# Notebook: a nanobody against a radical SAM protein

One aspartate stands out on this part of the target. It sits in a loop whose neighbors are mostly greasy, with leucine, valine, isoleucine and tryptophan close by. A binder here has to satisfy a negative charge and cover an oily surface at the same time.

The target is a radical SAM protein from Bacillales, and the chain used may be only one domain of it.

Target sequence: MSNYFHYVERLGIEIPVLDVDWEAYPSEVRVEILLRWEQIRGAIPDRIMKLEASIIYKQNQLDREDDFPTSCRLNSEIADLASIINDLHLWFRVNQDLESKTHH

The binder is a nanobody, numbered sequentially along the chain, and it reaches the target through its three variable loops, CDR1, CDR2 and CDR3.

Starting binder sequence: QVQLQESGGGLVQAGGSLRLSCAASGRTFSIYYVGWFRKAPGKEREFVAAINRVIGRTYYADSVKGRFAFSRDNAKNTVYLQMNSLKPEDTAVYYCVALMLYRGGFRSPSNYDYWGQGTQVTVSS

The predicted pose of the binder on its target:
């Protein structure tokens, strides 16, 4: 029942993980999945804002950092956060596309 | 953002084996499904196999179950399709595919964001 979503630690949110094509679910199940996804998706902008704040904090530390290993770590962490933000933007756009699309 | 390069196709006799490779580059950590489709002359693109990278579950078309198997080398961002007990009906161009966004399923070719160039597999009788 609760196995339509899986928490992805890297993203900090649950995402839909469906075993069959969307059309194979009963309509009641599809409504339940869409409602839950809208709740999760609605939290994405706040999650992005927190990650952006973390990037700014780490950039300020990097600007003052003299230790090479620490500078390398900060750079890697900033890059990871930026990639997470990009992925969250992509997932945010999945609101209307849980149903399959036809090619034109 | 993601590039897929297939290799390993060729000519093989019925009953033989072949291993296809798909090397991915770019933002590969964001891939949710990786899979294989095939296209034979005069037929529509057919789902062959897929893996959900979040839960690690593999899926196969009924026509290939028990004969084809996924494997992967995460260090090289490469997936493999081991094809055993090949039949002339398996003759097709095989495409590696990747889906970064969920779009209603993994069996429809229209849901995949990225496609390789394809590799020819020919199975002679």
């Amino acid at each position: 029942m609760s196995n339509y979503f899986h928490y992805v630690e890297r993203l900090g949110i649950e995402i839909p993980v469906l075993d069959v094509d969307w059309e194979a679910y009963p309509s009641e199940v599809r409504v339940e999945i869409l409602l839950r996804w809208e709740q999760i998706r609605g939290a994405i902008p706040d999650r992005i804002m927190k990650l952006e704040a973390s990037i700014i904090y780490k950039q300020n530390q990097l600007d003052r950092e003299d230790d090479f290993p620490t500078s390398c770590r900060l750079n890697s962490e900033i890059a990871d956060l930026a990639s997470i933000i990009n992925d969250l933007h992509l997932w945010f756009r999945v609101n209307q596309d849980l149903e399959s699309k036809t090619h034109h | 953002q993601v590039q897929l390069q297939e290799s390993g196709g060729g000519l093989v006799q019925a009953g033989g084996s072949l291993r296809l490779s798909c090397a991915a580059s770019g933002r590969t950590f964001s891939i949710y499904y990786v899979g294989w489709f095939r296209k034979a002359p005069g037929k529509e693109r057919e789902f062959v196999a897929a893996i959900n990278r979040v839960i690690g579950r593999t899926y196969y078309a009924d026509s290939v179950k028990g004969r084809f198997a996924f494997s992967r080398d995460n260090a090289k961002n490469t997936v493999y399709l081991q094809m055993n007990s090949l039949k002339p009906e398996d003759t097709a161009v095989y495409y590696c595919v990747a889906l970064m966004l969920y779009r209603g399923g993994f069996r429809s070719p229209s849901n995949y964001d990225y496609w390789g160039q394809g590799t020819q597999v020919t199975v002679s009788s």

The aspartate is the target's Asp19. In the starting model, the binder's Arg57 forms a salt bridge with it and Tyr59 a hydrogen bond, both from CDR2. Val54 and Ile55, also in CDR2, cover the target's Val17. Tyr32 in CDR1 lies against Ile15 and Trp91, and Tyr102 in CDR3 against Leu18, Trp91 and Leu98. Nobody has measured any of this binding: the structures and the outcomes alike are computed.

## Round 1: asparagine for Phe29, glutamate for Tyr32, proline for Phe106

Together, asparagine in place of Phe29, glutamate in place of Tyr32 and proline in place of Phe106 appear strongly beneficial to predicted binding. All three enter the running best. Phe29 packs against the target's Arg10 and Ser83, while Asn29 rests on Leu90. Tyr32 gives up Ile15, and Glu32 only grazes Pro16 and Trp91. Pro106 still packs on Asp19, but the backbone hydrogen bond to Asp21 goes. The binder also shifts in the model, and Tyr102 now reaches Pro16, Trp37 and Val94. That broader aromatic contact may help, though no single mutation can be credited.

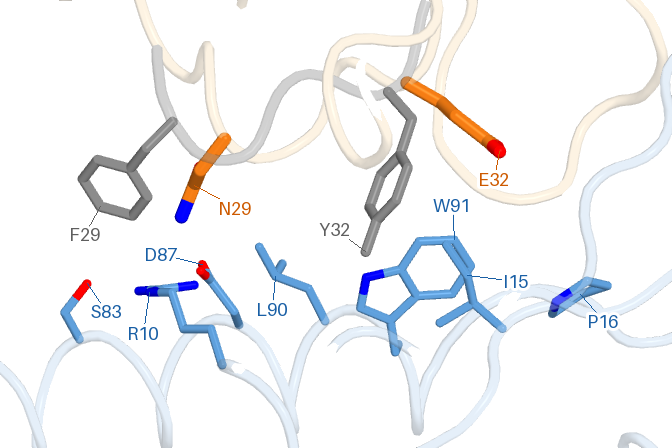
Glutamate in place of Tyr32 and asparagine in place of Phe29, near the target's Ile15, Leu90 and Trp91; the old side chain is gray, the new one orange and the target's residues blue. These views use one predicted model apiece and draw its polar contacts as dashes; some don't hold up in repeat predictions, and the text doesn't count them.

## Round 2: alanine for Val54

The running best is changed by alanine in place of Val54, in CDR2. What follows for predicted binding is impairment, and Val54 stays. Valine packs on the target's Val8 and Ile15, whereas alanine only brushes them. Tyr102 also loses its contacts with Trp37 and Asn95. With one mutation made alone, the likely reason is simple: a smaller side chain covers less of a hydrophobic patch.

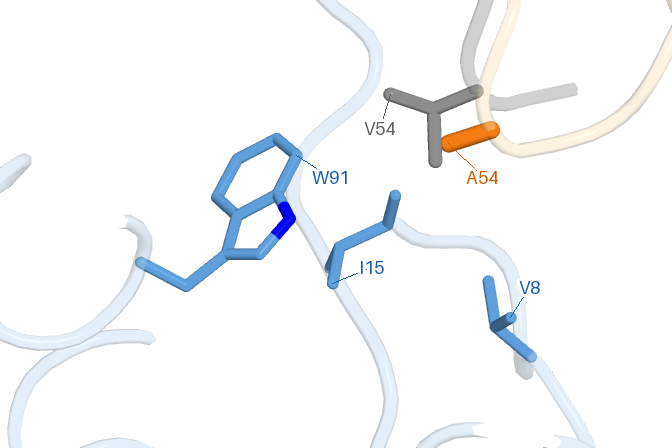
Alanine in place of Val54, beside the target's Val8, Ile15 and Trp91.

## Round 3: phenylalanine for Asn29, asparagine for Arg57, asparagine for Tyr102

Given phenylalanine in place of Asn29, asparagine in place of Arg57 and asparagine in place of Tyr102, the variant is expected to fall far short of the running best in binding the target. None is kept. Before the change, Arg57 pairs with the target's Asp19, and Tyr102 spreads over Pro16, Leu18, Trp37 and Val94. Afterwards the model settles on no trustworthy placement, so new contacts cannot be read. Losing the positive charge opposite Asp19 may contribute, but the three mutations are not separated.

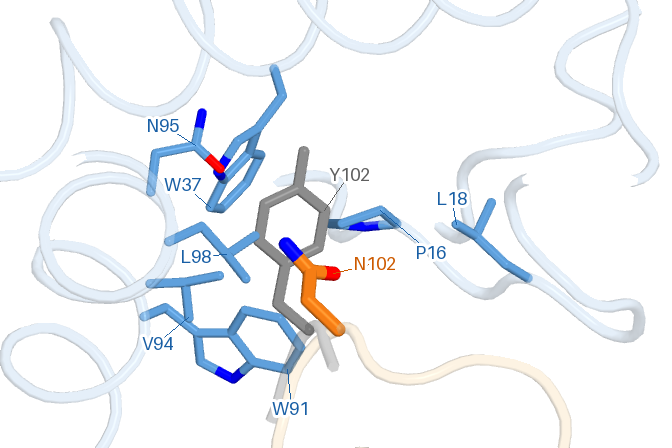
Asparagine in place of Tyr102, near the target's Pro16, Leu18, Trp37 and Val94.

## Round 4: proline for Glu32, histidine for Tyr102, tryptophan for Pro106

With proline in place of Glu32, histidine in place of Tyr102 and tryptophan in place of Pro106, the binder is predicted to hold the target much less firmly. The running best stands. Glu32 has little contact to lose, but Tyr102 covers a wide hydrophobic area and Pro106 packs on the target's Asp19. The variant's own pose is too uncertain to show what replaces them, so the cause stays open.

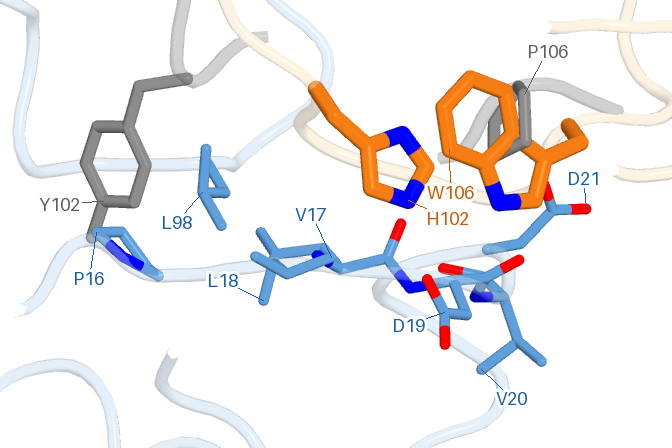
Histidine in place of Tyr102 and tryptophan in place of Pro106, laid onto the earlier design's pose, near the target's Pro16, Leu18, Asp19 and Asp21.

## Round 5: glutamate for Ser30, alanine for Arg57, asparagine for Gly105

As a result of glutamate in place of Ser30, alanine in place of Arg57 and asparagine in place of Gly105, predicted affinity toward the target is lost, and by a wide margin. All three are dropped. Glu30 in CDR1 gains packing on the target's Leu90, and Asn105 in CDR3 gains packing on Val20. Against that, Ala57 makes no lasting contact where Arg57 had its salt bridge with Asp19, and Tyr59 loses its hydrogen bond to the same residue. An unanswered charge at Asp19 is a plausible reason.

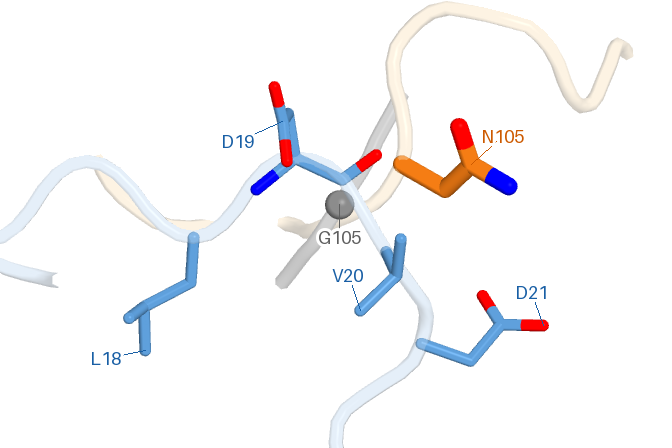
Asparagine in place of Gly105, near the target's Leu18, Asp19, Val20 and Asp21.

## Round 6: leucine for Gly105

Leucine in place of Gly105 appears strongly detrimental to predicted binding, and glycine is retained. Gly105 sits in CDR3 and just touches the target's Leu18, Asp19 and Val20. Once leucine is there, the model no longer places the binder with any certainty. This mutation is made alone, so the effect belongs to it. The bulk of leucine may not fit so close to the target's loop.

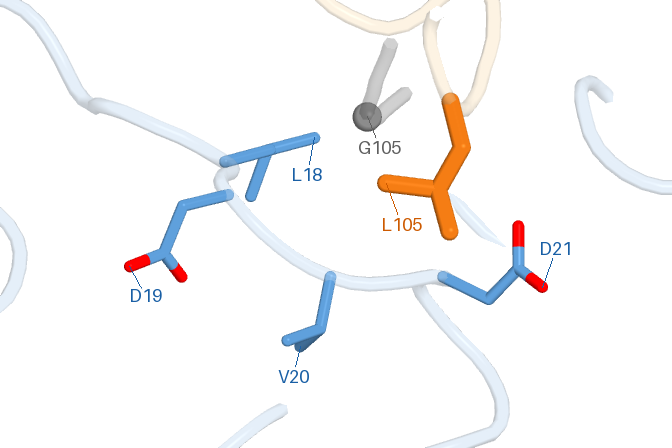
Leucine in place of Gly105, near the target's Leu18, Asp19, Val20 and Asp21.

## Round 7: serine for Asn29, isoleucine for Val54, serine for Tyr102

The running best is changed by serine in place of Asn29, isoleucine in place of Val54 and serine in place of Tyr102. What follows for predicted binding is severe impairment, and nothing is carried forward. Ile54 keeps the target's Val8 and Ile15 and adds Trp91. Ser29, however, swaps packing on Leu90 for a light touch on Asp87, and Ser102 retains only Val94 from Tyr102's broad footprint. The lost aromatic surface may outweigh the small gain at position 54.

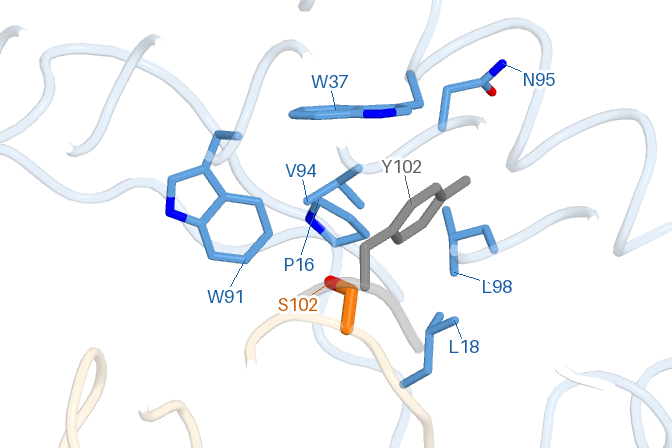
Serine in place of Tyr102, near the target's Pro16, Leu18, Trp37 and Val94.

## Round 8: phenylalanine for Asn29, tyrosine for Arg103, lysine for Gly104

Given phenylalanine in place of Asn29, tyrosine in place of Arg103 and lysine in place of Gly104, the variant is expected to fall far short of the running best in binding the target. The three are set aside. Arg103 hardly meets the target, but Tyr103 packs on Pro16, Leu18, Trp22, Leu34, Trp37 and Val94. Lys104 makes a backbone hydrogen bond with Trp22, and Phe29 stays on Leu90. Tyr102 loses Pro16, Leu18 and Trp37. The new contacts outnumber the lost ones, so contacts alone do not explain this result.

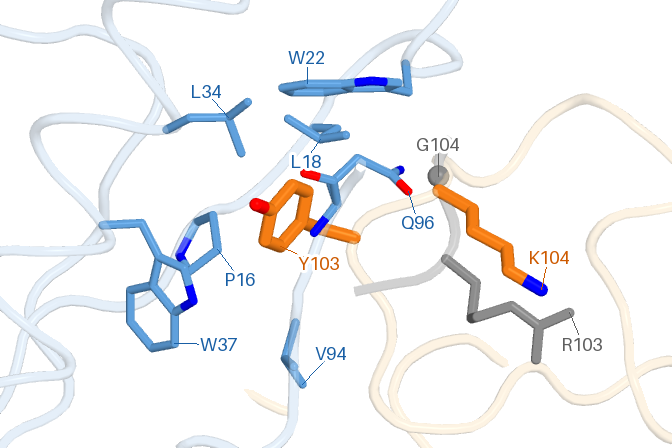
Tyrosine in place of Arg103 and lysine in place of Gly104, near the target's Pro16, Trp22, Leu34 and Trp37.

## Round 9: serine for Tyr102

With serine in place of Tyr102, the binder is predicted to hold the target less firmly, and tyrosine stays. Tyr102 lies across the target's Pro16, Leu18, Trp37, Val94, Asn95, Gln96 and Leu98. Ser102 packs only on Val94, although Val54 now reaches Trp91. Here the mutation stands alone. Serine is small and polar, and probably leaves hydrophobic surface uncovered.

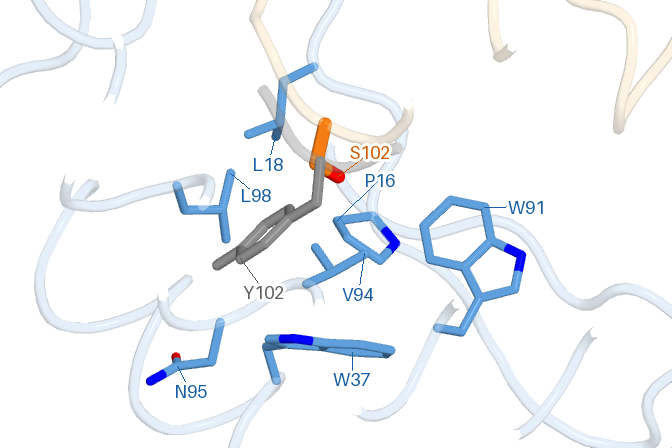
Serine in place of Tyr102, near the target's Pro16, Trp37, Asn95 and Leu98.

## Round 10: valine for Arg57, arginine for Pro106, methionine for Ser108

As a result of valine in place of Arg57, arginine in place of Pro106 and methionine in place of Ser108, predicted affinity toward the target is lost, again by a wide margin. The running best is unchanged. Arg57 gives up its salt bridge with the target's Asp19, Pro106 its packing on the same residue, and Ser108 a faint touch on Asp21. No dependable pose emerges for the variant. Uncharged valine cannot answer Asp19, which may matter, but the mutations arrive together.

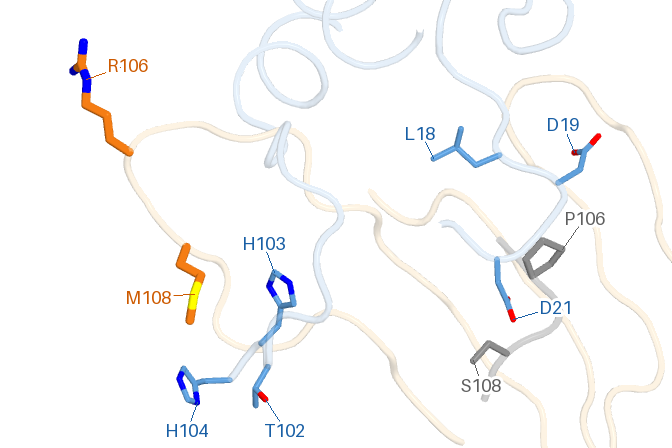
Methionine in place of Ser108 and arginine in place of Pro106, laid onto the earlier design's pose, near the target's Leu18, Asp19 and Asp21.

## Round 11: isoleucine for Val54, serine for Tyr102, isoleucine for Arg103

Isoleucine in place of Val54, serine in place of Tyr102 and isoleucine in place of Arg103 together appear beneficial to predicted binding. All three join the running best. Ile54 packs on the target's Val8, Ile15 and Trp91. Ser102 is reduced to grazing contact, but Ile103 now packs on Pro16, Trp22, Trp37 and Val94, much of the ground Tyr102 had covered. A hydrophobic side chain at 103 may make up for the lost tyrosine, though Ile103 is never seen alone.

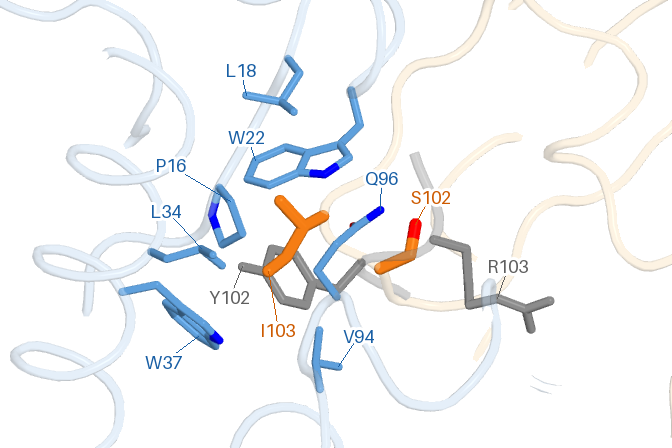
Serine in place of Tyr102 and isoleucine in place of Arg103, near the target's Pro16, Trp22, Trp37 and Val94.

## Round 12: serine for Asn52, methionine for Leu101, leucine for Gly105

The running best is changed by serine in place of Asn52, methionine in place of Leu101 and leucine in place of Gly105. What follows for predicted binding is severe impairment, and all three are discarded. Asn52 just touches the target's Val17, and Leu101 packs on Leu90 and Trp91. The variant's pose is too unsure to read. Leu105 did comparable predicted harm by itself in round 6, so it may be enough to account for this; the other two remain unjudged.

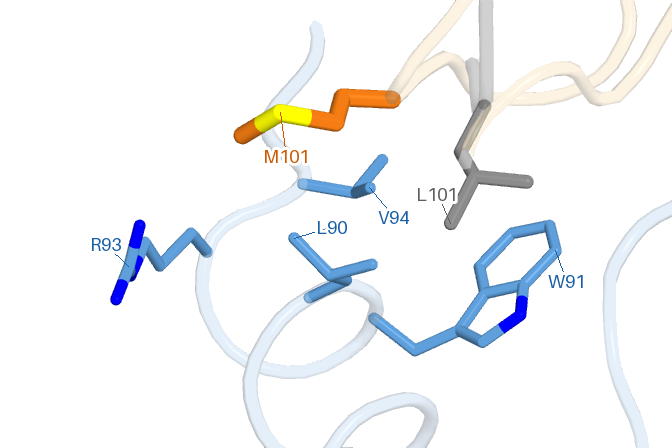
Methionine in place of Leu101, near the target's Leu90, Trp91 and Val94.

## Round 13: phenylalanine for Tyr33, arginine for Ile54, serine for Ile55

Given phenylalanine in place of Tyr33, arginine in place of Ile54 and serine in place of Ile55, the variant is expected to fall far short of the running best in binding the target. None is adopted. Ile54 packs on the target's Val8, Ile15 and Trp91, and Ile55 on His6 and Val17. No reliable pose survives. Charged and polar side chains probably suit this hydrophobic patch poorly.

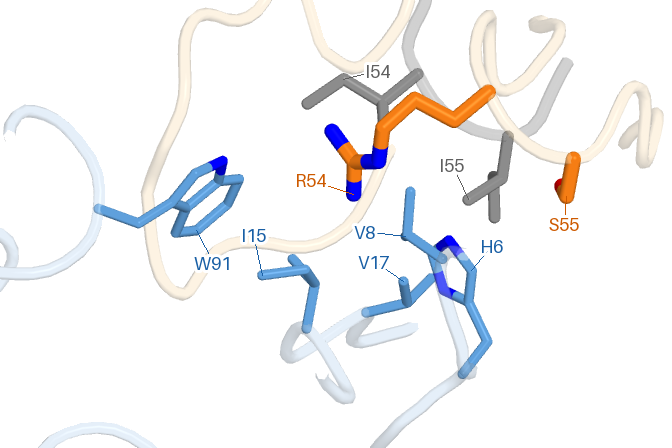
Arginine in place of Ile54 and serine in place of Ile55, near the target's Val8, Ile15, Val17 and Trp91.

## Round 14: leucine for Ile55, asparagine for Arg57, histidine for Tyr59

With leucine in place of Ile55, asparagine in place of Arg57 and histidine in place of Tyr59, the binder is predicted to hold the target much less firmly. The running best stays put. Leu55 keeps the target's His6 but loses Val17. Neither Asn57 nor His59 holds a steady contact, so Asp19 loses both its salt bridge and its hydrogen bond from Tyr59. That double loss is a likely reason.

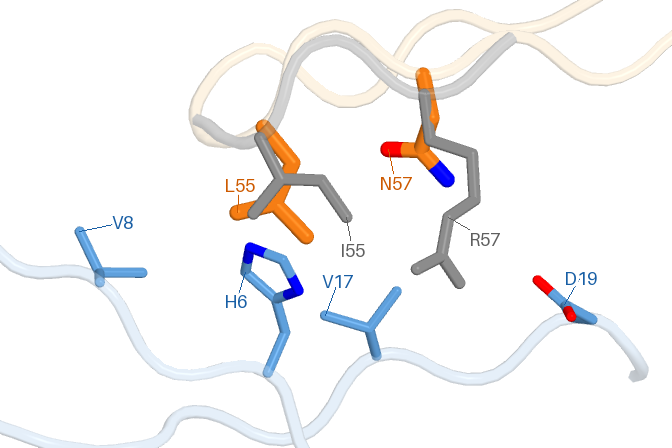
Leucine in place of Ile55 and asparagine in place of Arg57, near the target's His6, Val17 and Asp19.

## Round 15: valine for Gly105, threonine for Pro106, tryptophan for Asn111

As a result of valine in place of Gly105, threonine in place of Pro106 and tryptophan in place of Asn111, predicted affinity toward the target is neither gained nor lost. The running best is left as it is. Val105 and Thr106 make only light contact. Asn111 gives up its hydrogen bond to the target's Asp21, while Trp111 packs on Trp22, Leu98 and Lys101 and bonds to Glu23. Gains and losses may simply cancel.

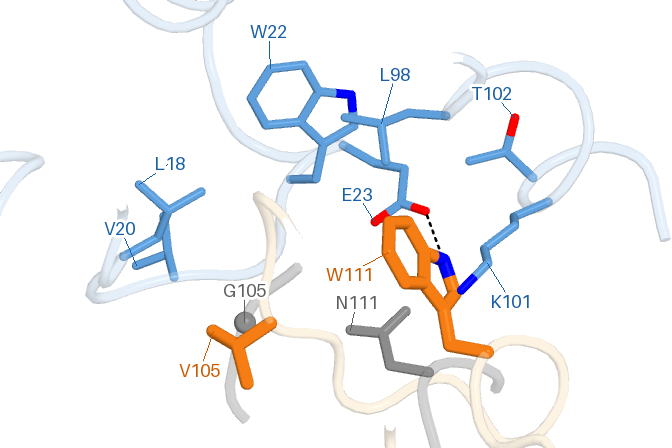
Tryptophan in place of Asn111 and valine in place of Gly105, near the target's Trp22, Glu23, Leu98 and Lys101.

## Round 16: aspartate for Asn52

Aspartate in place of Asn52 appears strongly detrimental to predicted binding, and asparagine stays. Asn52 in CDR2 only touches the target's Val17, and the variant has no pose worth reading. The contacts do not explain so large a drop. One possibility is that a new negative charge sits badly near a target loop that already carries Asp19 and Asp21.

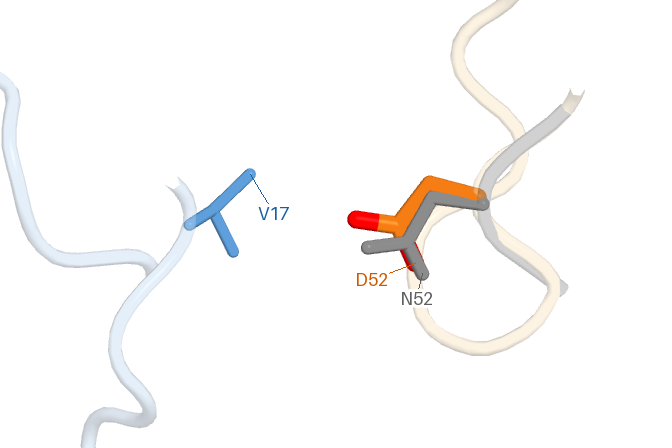
Aspartate in place of Asn52, laid onto the earlier design's pose, beside the target's Val17.

## Round 17: asparagine for Gly104

The running best is changed by asparagine in place of Gly104. What follows for predicted binding is enhancement, and Asn104 is carried forward. Gly104 in CDR3 barely meets the target's Leu18. The asparagine side chain makes a hydrogen bond to the backbone of Trp22. Since this is the only mutation, that added polar contact is the natural explanation.

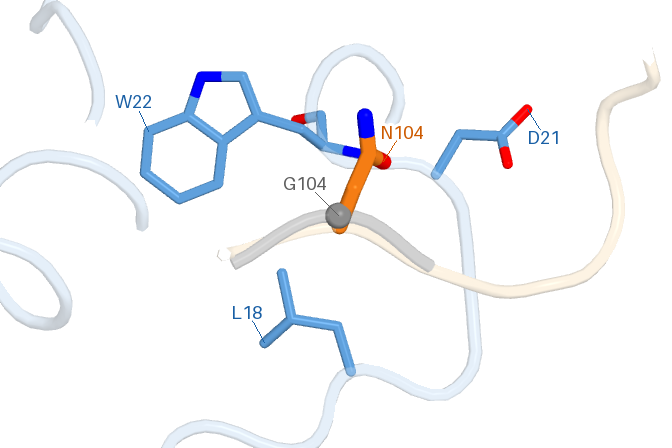
Asparagine in place of Gly104, near the target's Leu18, Asp21 and Trp22.

## Round 18: tyrosine for Ser102

Given tyrosine in place of Ser102, the variant is expected to fall short of the running best in binding the target, and serine remains. Ser102 lightly touches the target's Pro16, Trp91 and Val94. The returning tyrosine packs on Lys101 instead of its old hydrophobic ground. Ile103 already covers much of that surface, which may leave the larger ring no good place.

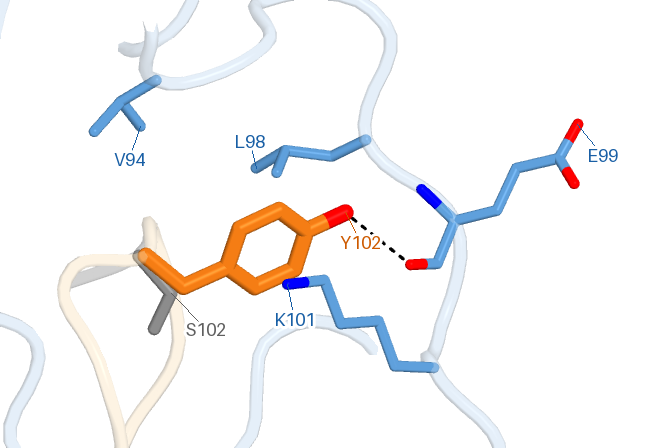
Tyrosine in place of Ser102, near the target's Val94, Leu98 and Lys101.

## Round 19: tyrosine for Glu32, valine for Leu99, alanine for Asn111

With tyrosine in place of Glu32, valine in place of Leu99 and alanine in place of Asn111, the binder is predicted to hold the target less firmly, and none is kept. Tyr32 gains packing on the target's Ile15 and Trp91 and a hydrogen bond to the backbone of Pro16. Position 99 has no steady contact either way. Ala111 cannot replace Asn111's hydrogen bond to Asp21, and Ile54 loses Val8 and Trp91. Those losses may outweigh the gains.

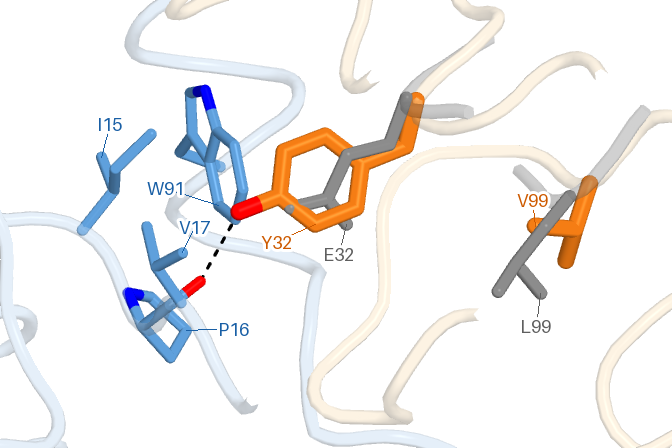
Tyrosine in place of Glu32 and valine in place of Leu99, near the target's Ile15, Pro16 and Trp91.

## The final design

The overall best is the design from round 17, with Asn29, Glu32, Ile54, Ser102, Ile103, Asn104 and Pro106. Its predicted binding is far better than that of the starting design.

Final binder sequence: QVQLQESGGGLVQAGGSLRLSCAASGRTNSIEYVGWFRKAPGKEREFVAAINRIIGRTYYADSVKGRFAFSRDNAKNTVYLQMNSLKPEDTAVYYCVALMLSINGPRSPSNYDYWGQGTQVTVSS

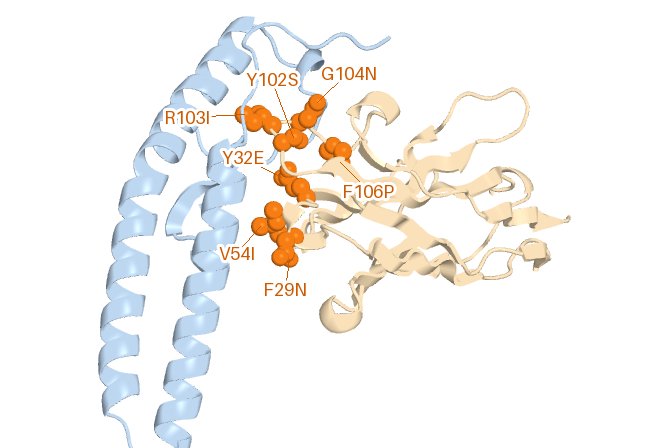
The whole final complex, with the target pale blue, the binder pale orange and the side chains that differ from the start shown as orange spheres.

## What this target wants from a binder

The predictions favor answering Asp19 from CDR2. Arg57 supplies the positive charge and Tyr59 a hydrogen bond. Every variant that removes Arg57 does far worse, though always with other mutations alongside.

Next to them, positions 54 and 55 favor hydrophobic side chains, over the target's Val8 and Ile15 and over His6 and Val17. Alanine at 54 is too small by itself. Isoleucine there belongs to one improved group and one failed group, so its own value is unproven.

In CDR3, the surface around the target's Pro16, Trp37 and Val94 favors one well-placed hydrophobic residue. Tyr102 fills that role while Arg103 is present, and Ile103 fills it beside Ser102. Positions 102 and 103 are therefore best chosen as a pair. Leu101 adds packing on Leu90 and Trp91, but its replacement is never isolated.

Asn104 is the clearest polar gain, through the backbone of Trp22. Asn111 offers a hydrogen bond to Asp21, yet tryptophan is tolerated there in company, so asparagine may not be essential.

The predictions advise against leucine at 105 and aspartate at 52, each far worse alone. Valine at 105 passes without net harm within a group, so not every side chain is excluded. In CDR1, Asn29 and Glu32 arrive with a large predicted gain, but their separate shares are unknown. More contact there does not guarantee a better design.